The binder, an antibody Fv, covers a surface of a Gemella response regulatory domain-containing protein formed mainly by two helices and the strand between them. This surface mixes aromatic and aliphatic side chains with acidic and basic ones. All structures and binding effects described here are predicted by computation, and none has been measured.

Target sequence: MKTVLIVDDSSYYRSRGAEVVSRAGYEYYFAENGEQAVRMYRRIKPDFVTMDICMPIMDGLEATKEICTKFPGAKVLICSSVGHVPVYKRQAFANGACGVLPKEYDLDDLEFAISEIEIMNEEGVTQKS

Starting design: VH: QVQLVQSGAEVKKPGASVKVSCKASGYTFTIGLLHWVRQAPGQGLEWMGYIVPGSGSTSYHQNFKDRVTMTRDTSISTAYMELSRLRSDDTAVYYCARKLFDPEYEELTMIWGQGTTVTVSS VL: DIVMSQSPSSLSASVGDRVTITCKSSQSLGGGDIRPNRLAWYQQKPGKSPKLLIYWASDRASGVPDRFSGSGSGTDFTLTISSLQPEDFATYYCQQSYKGYTFGQGTKLEIK

Computed backbone of the complex, before any changes:
């Protein structure tokens, strides 16, 4: 069964993400902050992570770095508002993120992001700067 | 409180079909997966399949693939499992079940329906 | 399908005993330190729905007493009850969720 860890301090956005990933056929689990995300990643080693960085932004970027450093195969999709994506996108990828999602992503957004990760893995290319 | 409440017992003849319902309350029905599991008298648990209530997508165990249909009605938070071409060895208790994860305590639990007894006899 | 084999099929024990039930899968359920083993343990009392005890091989579900513990990885898993209580009379099932979902045949625990 494919699994996702949804990281967001808002119960609204966690539930919204859970509905979307459930429709894509994923089992989900939650984390409410970056520290919990690192603990939960170790426990479940999900197929991917959706990581909110809008709130608190530094916590999400730091959690991404720690997860991707400790677990080199980790697949972290950064969730951000439109206004923040250009500024934090470079840092997120430097920290090891492998893709991005809009904060209010739908099923089409998720499936596209997952397909890009799968194409990169099949070609043997790790996403880099 | 999270609950799964199933329809009542059924007695069927071989060759008929049965449709068991599972009504959810206390959580958003479209989140997560809903599993169907059966247990023949004196036997172990047998996984039949799951439905994704949010999309209606299903995954069936190969033993049931050509006889089972899982559906749902999101307007009443209810899932259904229909088993056709019944045989006497389909006599069992049928359960619906789902996982719940509590991020505050970082703990998983399972919620099970009370079970629906289906008896297939001539 | 991944086949799940439990041992023993039944056993009797006294209150206070340590009880061990084993479960063996036909394929690795995750293995090593890379991914958690997708193995669960359920308790079922006569006439009742199953109750989740252990998930991911070793994590206790909500409200499960700490006398229940799970261990193992790969293909070999163990459920241990450290000090058997009268309410622990039940049938125990392991279940894999790595590729599909498969239950073991069950282990009936009788209290002397």
């Amino acid at each position: 069964m494919k699994t996702v860890l949804i990281v967001d301090d808002s119960s609204y956005y966690r539930s919204r993400g859970a509905e979307v990933v459930s429709r894509a056929g994923y089992e989900y689990y939650f984390a409410e902050n970056g520290e919990q995300a690192v603990r939960m990643y170790r426990r479940i080693k999900p197929d991917f992570v959706t990581m909110d960085i809008c709130m608190p932004i530094m916590d999400g970027l730091e959690a991404t770095k720690e997860i991707c450093t400790k677990f080199p195969g980790a697949k972290v999709l950064i969730c951000s508002s439109v206004g923040h994506v250009p500024v934090y996108k470079r840092q997120a990828f430097a920290n090891g993120a492998c893709g991005v999602l809009p904060k209010e992503y739908d099923l089409d957004d998720l499936e596209f992001a997952i397909s890009e990760i799968e194409i990169m893995n099949e070609e043997g290319v790790t996403q880099k700067s | 409180q999270v609950q799964l409440v199933q329809s009542g017992a059924e007695v069927k003849k071989p060759g008929a079909s049965v449709k068991v319902s599972c009504k959810a309350s206390g959580y958003t029905f479209t989140i997560g997966l809903l599993h169907w599991v059966r247990q023949a008298p004196g036997q172990g648990l047998e996984w039949m399949g799951y439905i994704v209530p949010g999309s209606g997508s299903t995954s069936y165990h190969q033993n049931f693939k050509d006889r089972v249909t899982m559906t749902r009605d999101t307007s009443i938070s209810t899932a259904y499992m229909e088993l056709s071409r019944l045989r006497s060895d389909d006599t069992a208790v049928y359960y619906c079940a789902r996982k719940l994860f509590d991020p505050e305590y970082e703990e998983l639990t399972m919620i099970w329906g009370q079970g629906t007894t289906v008896t297939v006899s001539s | 399908d991944i086949v799940m084999s439990q041992s023993p099929s039944s056993l009797s024990a006294s209150v206070g005993d340590r009880v061990t039930i084993t479960c063996k899968s036909s394929q690795s359920l995750g293995g090593g330190d890379i991914r958690p083993n997708r193995l669960a343990w359920y308790q079922q009392k006569p006439g009742k729905s199953p109750k989740l005890l252990i998930y991911w091989a070793s994590d206790r579900a909500s409200g499960v007493p700490d006398r229940f513990s799970g261990s193992g990885s790969g293909t070999d898993f163990t459920l241990t009850i450290s000090s058997l209580q009268p309410e622990d009379f039940a049938t125990y099932y392991c279940q894999q969720s790595y590729k599909g979902y498969t239950f073991g045949q069950g282990t009936k625990l009788e209290i002397k």

Residues are numbered sequentially along each chain, not by an antibody convention. Each variant is compared with the baseline, the best design up to that point.

## Light-chain R35G

The light-chain swap R35G, in CDR-L1, is predicted to be advantageous. Arg35 forms a salt bridge with target Asp47, whereas glycine only grazes target Ile44 and Lys45. The binder shifts, and heavy-chain Leu108 comes to rest against target Tyr29. Removing the long side chain may allow a fit worth more than the lost charge pair. This variant becomes the baseline.

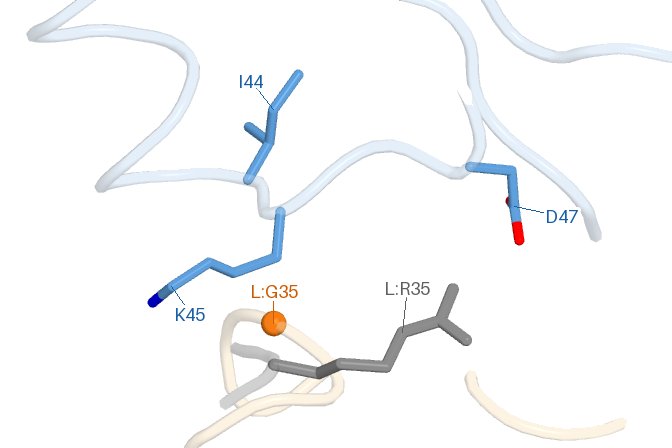
Light-chain R35G, with the old side chain in gray, the new residue in orange, and target Ile44, Lys45 and Asp47 in blue. These views use one predicted model apiece and draw its polar contacts as dashes; some don't hold up in repeat predictions, and the text doesn't count them.

## Heavy-chain G32Y + F101M

With heavy-chain G32Y + F101M, the design is far less likely to bind, by the model. In the baseline, Gly32 of CDR-H1 makes a backbone hydrogen bond to target Ser22, and Phe101 of CDR-H3 lies against target Tyr29, Phe30 and Met40. The variant cannot be placed reliably on the target. Crowding by tyrosine and loss of aromatic packing are both plausible causes, but the pair does not separate them. Neither swap is kept.

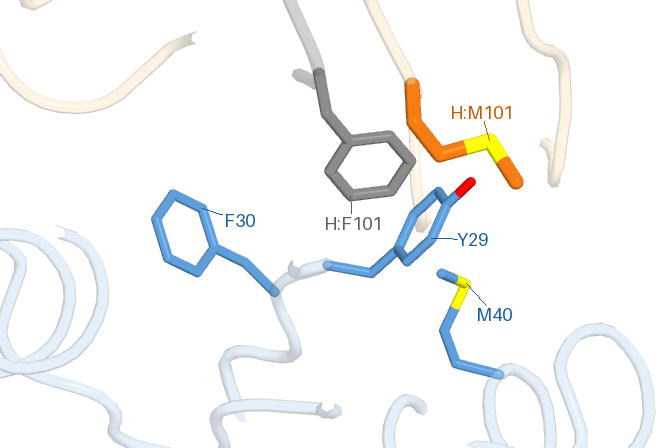
Heavy-chain F101M beside target Tyr29, Phe30 and Met40.

## Heavy-chain E106D

Heavy-chain E106D, in CDR-H3, is predicted to be severely damaging. Glu106 forms salt bridges with target Arg39 and Arg43, hydrogen bonds to Gln36, and rests against Gln36 and Met40. It also has a backbone hydrogen bond to target Arg43. With aspartate, no dependable binding arrangement emerges. The charge is the same but the side chain is one carbon shorter, which suggests that reach matters along this helix. Glu106 stays.

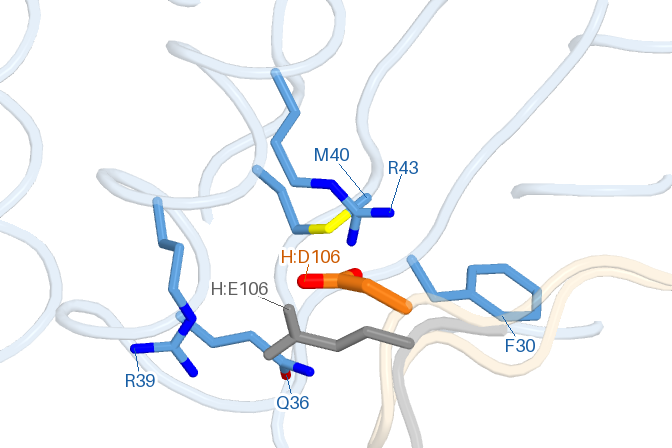
Heavy-chain E106D laid onto the baseline pose, with target Phe30, Gln36, Arg39, Met40 and Arg43.

## Light-chain R38N

Light-chain R38N, in CDR-L1, is predicted to be tolerated, with no clear gain. Arg38 pairs with target Glu27, while asparagine finds no lasting partner, and heavy-chain Leu108 also loses its contact with target Tyr29. This salt bridge appears dispensable, perhaps because heavy-chain Lys99 pairs with the same glutamate. The baseline is unchanged.

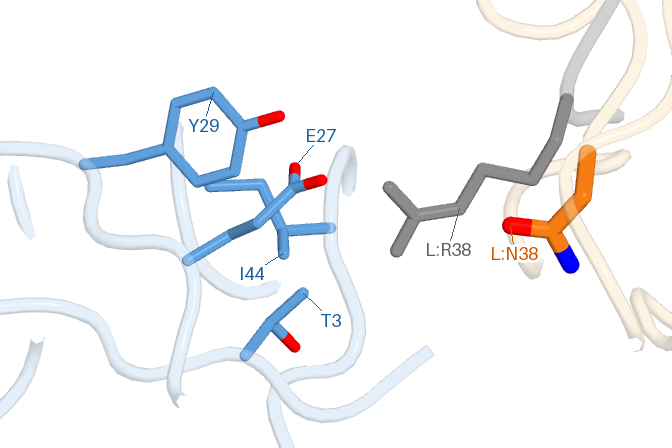
Light-chain R38N with target Thr3, Glu27, Tyr29 and Ile44.

## Heavy-chain S55F

After heavy-chain S55F, in CDR-H2, the modelled interaction gets weaker. Serine sits against target Arg23, but the larger phenylalanine only brushes it. Elsewhere, light-chain Pro36 gains contact with target Arg43, and light-chain Arg38 loses its salt bridge to target Glu27. A small polar residue probably suits this charged spot better than a bulky hydrophobic ring. The swap is dropped.

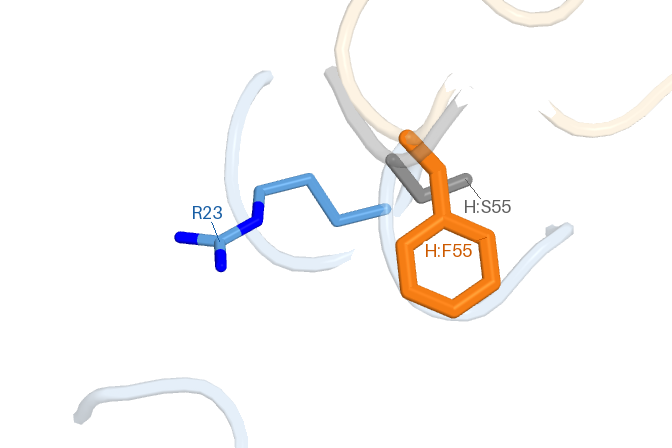
Heavy-chain S55F next to target Arg23.

## Heavy-chain T30N + P103I

Heavy-chain T30N + P103I leaves the modelled interaction about as strong as before. In CDR-H1, Asn30 reproduces the threonine's hydrogen bond and packing with target Glu19. In CDR-H3, Ile103 keeps the proline's contacts with target Phe30 and Glu32 and its backbone hydrogen bond to Gln36, and also reaches target Arg14 and Ala31. Preserving the original contacts may explain the tolerance, though the added ones bring no evident benefit. The pair is not carried forward.

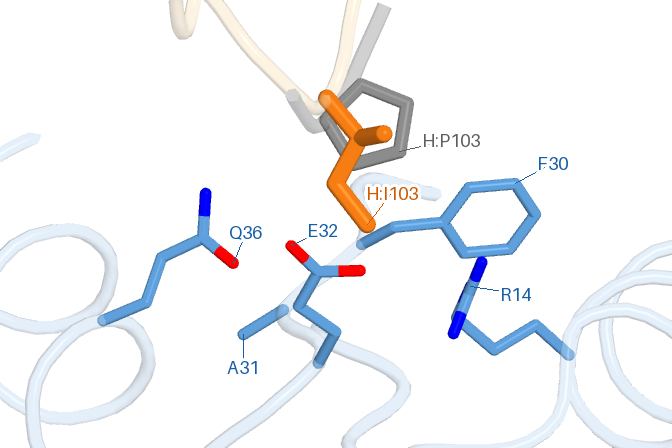
Heavy-chain P103I with target Arg14, Phe30, Ala31, Glu32 and Gln36.

## Heavy-chain L100D

Heavy-chain L100D, in CDR-H3, makes the design more likely to bind, by the model. Neither leucine nor aspartate holds a persistent contact with the target, but neighbouring heavy-chain Lys99 gains a hydrogen bond to target Tyr29. The effect seems indirect, perhaps acting through loop shape or local charge, and the contacts do not settle it. Asp100 joins light-chain Gly35 in the baseline.

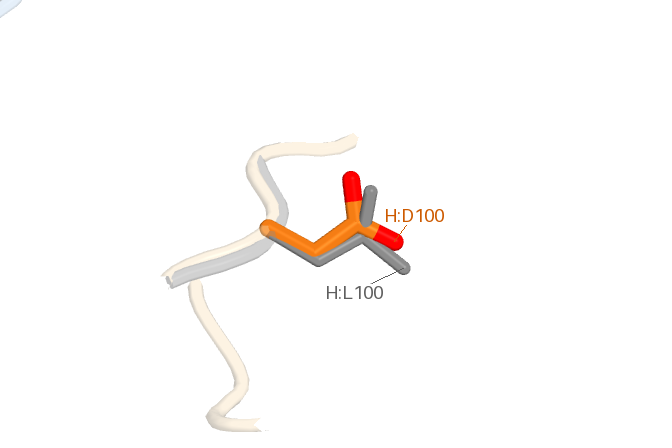
Heavy-chain L100D, with no target residue near enough to be drawn.

## Heavy-chain L33F + V52I

With heavy-chain L33F + V52I, the modelled interaction gets stronger. Leu33 of CDR-H1 has no stable target contact in the baseline, whereas Phe33 lies across target Gly25, Tyr26 and Glu27, where a loop enters the strand. In CDR-H2, Val52 only skims target Ser22 and Arg23, while Ile52 settles against Ser22. The hydrogen bond from heavy-chain Lys99 to target Tyr29 is lost. The larger side chains probably fill space at the interface, although neither can be credited alone. Both enter the baseline.

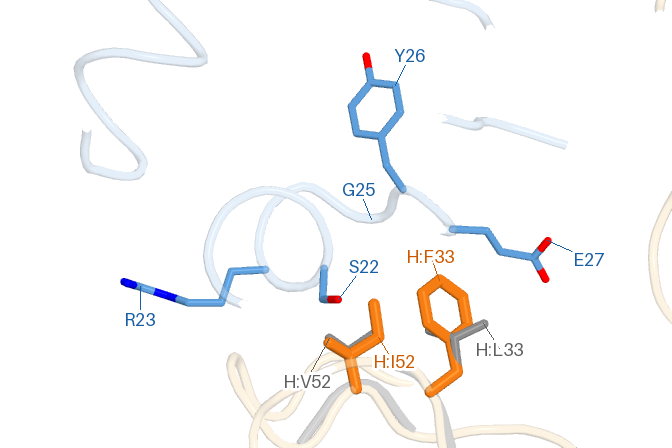
Heavy-chain L33F + V52I with target Ser22, Arg23, Gly25, Tyr26 and Glu27.

## Heavy-chain I31K

The heavy-chain swap I31K, in CDR-H1, is predicted to be highly damaging. Ile31 nestles among target Ser15, Ala18, Glu19 and Tyr28, between helix and strand, and lysine keeps none of these contacts. The binder shifts, losing heavy-chain Thr30 packing with target Glu19, the Gly32 backbone bond to target Ser22, and Phe33 contact with target Gly25.

New contacts do not compensate: heavy-chain Phe33 meets target Tyr28, and heavy-chain Tyr50 and Ser55 hydrogen bond to target Glu27 and Ser22, respectively. The site seems to need a compact hydrophobic side chain, and burying a charge there would be costly. Ile31 is retained.

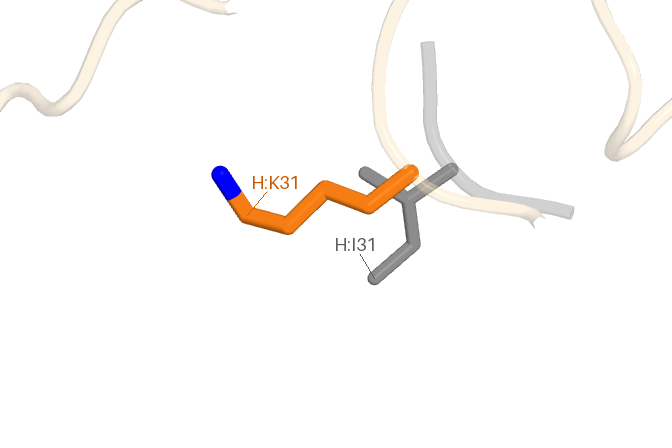
Heavy-chain I31K, with the old binder laid onto the new pose and no target residue close enough to be drawn.

## Heavy-chain F33I + K99N

The variant carrying heavy-chain F33I + K99N is much less likely to bind, by the model. Ile33 contacts target Met1 in place of Gly25, Tyr26 and Glu27. In CDR-H3, neutral Asn99 gives up the lysine's salt bridge with target Glu27 and finds no steady replacement, while heavy-chain Leu108 leaves target Tyr29. Losing both packing and charge pairing around target Glu27 is a likely cause, though each swap's share is unknown. Both are discarded.

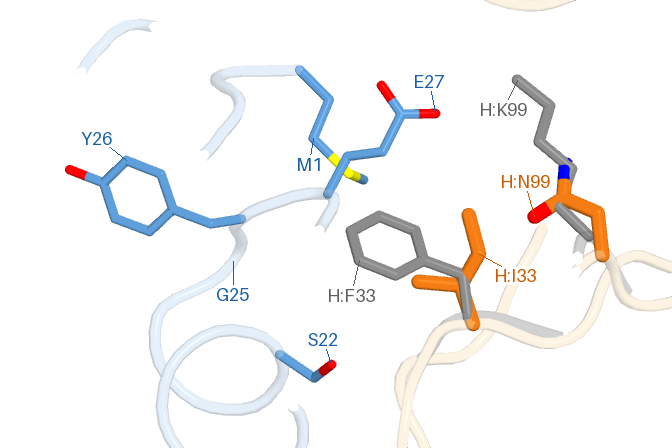
Heavy-chain F33I + K99N with target Met1, Ser22, Gly25, Tyr26 and Glu27.

## Heavy-chain G32L

Heavy-chain G32L makes the modelled interaction far weaker. The backbone hydrogen bond to target Ser22 disappears, and leucine makes only glancing contact with target Tyr28, while heavy-chain Phe33 now meets Ser22. CDR-H1 probably needs glycine's small size or backbone freedom to approach the helix. That reading also fits the earlier G32Y + F101M result, without showing that F101M is harmless. Gly32 remains.

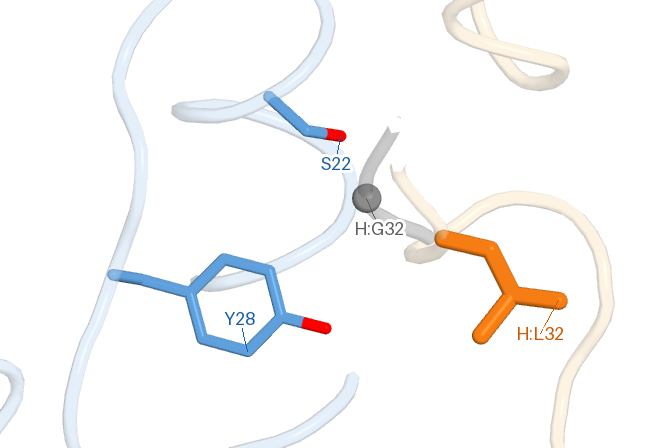
Heavy-chain G32L with target Ser22 and Tyr28.

## Light-chain D33Y

Light-chain D33Y, in CDR-L1, is predicted to be neutral. Aspartate and tyrosine alike only graze target Lys45. Such indifference to charge and size suggests a peripheral position that contributes little. The baseline keeps the aspartate.

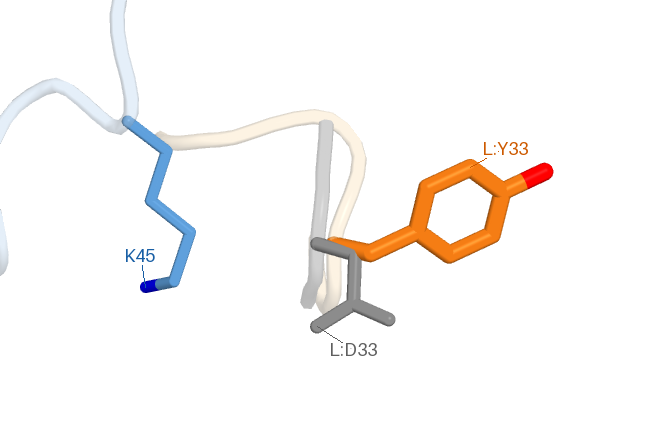
Light-chain D33Y beside target Lys45.

## Light-chain Y101W

With light-chain Y101W, in CDR-L3, the design is about as likely to bind as the baseline, by the model. Tyrosine hydrogen bonds to target Glu27, whereas tryptophan lacks the hydroxyl and has no lasting target contact. Heavy-chain Lys99 and Asp100 gain hydrogen bonds to target Tyr29 and Tyr28, respectively, and heavy-chain Leu108 loses its contact with Tyr29. These gains and losses may cancel. The swap is not adopted.

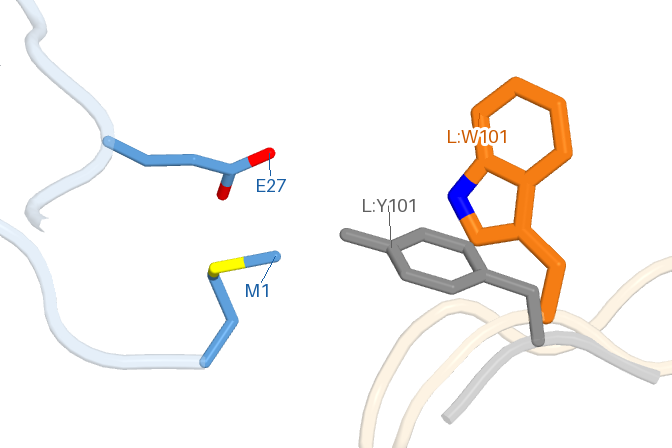
Light-chain Y101W with target Met1 and Glu27.

## Heavy-chain E106Y

Heavy-chain E106Y is predicted to be strongly damaging. Tyrosine still touches and hydrogen bonds to target Gln36, but loses the glutamate's interactions with target Arg39, Met40 and Arg43. Heavy-chain Pro103 also loses its backbone bond to target Gln36. A new backbone hydrogen bond from light-chain Gly32 to target Lys45, and contact between light-chain Pro36 and target Arg43, do not make up the difference. Together with E106D, this suggests that the position needs both negative charge and glutamate's length. The baseline stands.

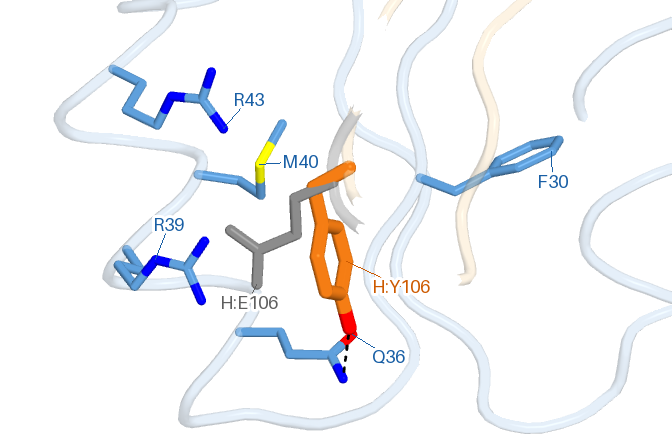
Heavy-chain E106Y with target Phe30, Gln36, Arg39, Met40 and Arg43.

## Final design

The best design combines light-chain R35G with heavy-chain L33F + V52I + L100D. By the model, it is far more likely to bind than the starting design, and its interface is predicted with confidence.

Final sequence: VH: QVQLVQSGAEVKKPGASVKVSCKASGYTFTIGFLHWVRQAPGQGLEWMGYIIPGSGSTSYHQNFKDRVTMTRDTSISTAYMELSRLRSDDTAVYYCARKDFDPEYEELTMIWGQGTTVTVSS VL: DIVMSQSPSSLSASVGDRVTITCKSSQSLGGGDIGPNRLAWYQQKPGKSPKLLIYWASDRASGVPDRFSGSGSGTDFTLTISSLQPEDFATYYCQQSYKGYTFGQGTKLEIK

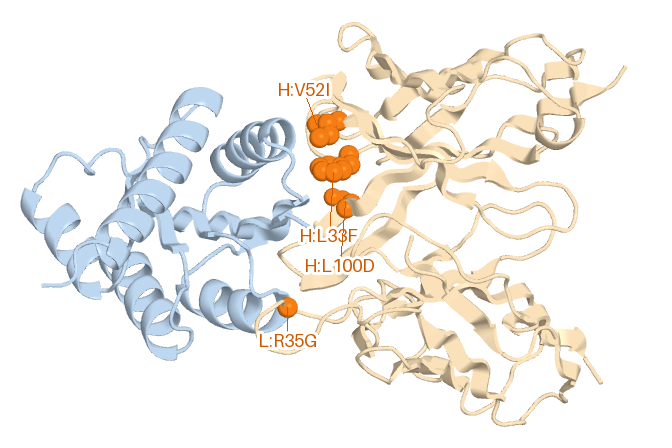
The final complex, with the target in pale blue, the binder in pale orange, and side chains that differ from the start as orange spheres.

## What the predictions favor

Against the target helix bearing Arg39 and Arg43, the predictions favor glutamate at heavy-chain position 106. Against the other helix, they favor a compact hydrophobic residue, heavy-chain Ile31, followed by Gly32 and its backbone bond to target Ser22. Around target Glu27, they favor aromatic heavy-chain Phe33 and positive Lys99, with aliphatic Ile52 at target Ser22 and aromatic Phe101 on the target's Tyr29, Phe30 and Met40 patch. The evidence for these four residues comes only from paired swaps.

Light-chain Gly35 and heavy-chain Asp100 appear to help indirectly. Light-chain positions 33, 38 and 101 tolerate the swaps tried, as do heavy-chain positions 30 and 103 when changed together. On the heavy chain, the predictions argue against lysine at 31, bulk at 32 or 55, giving up the ring at 33 together with the charge at 99, and a shorter or uncharged side chain at 106.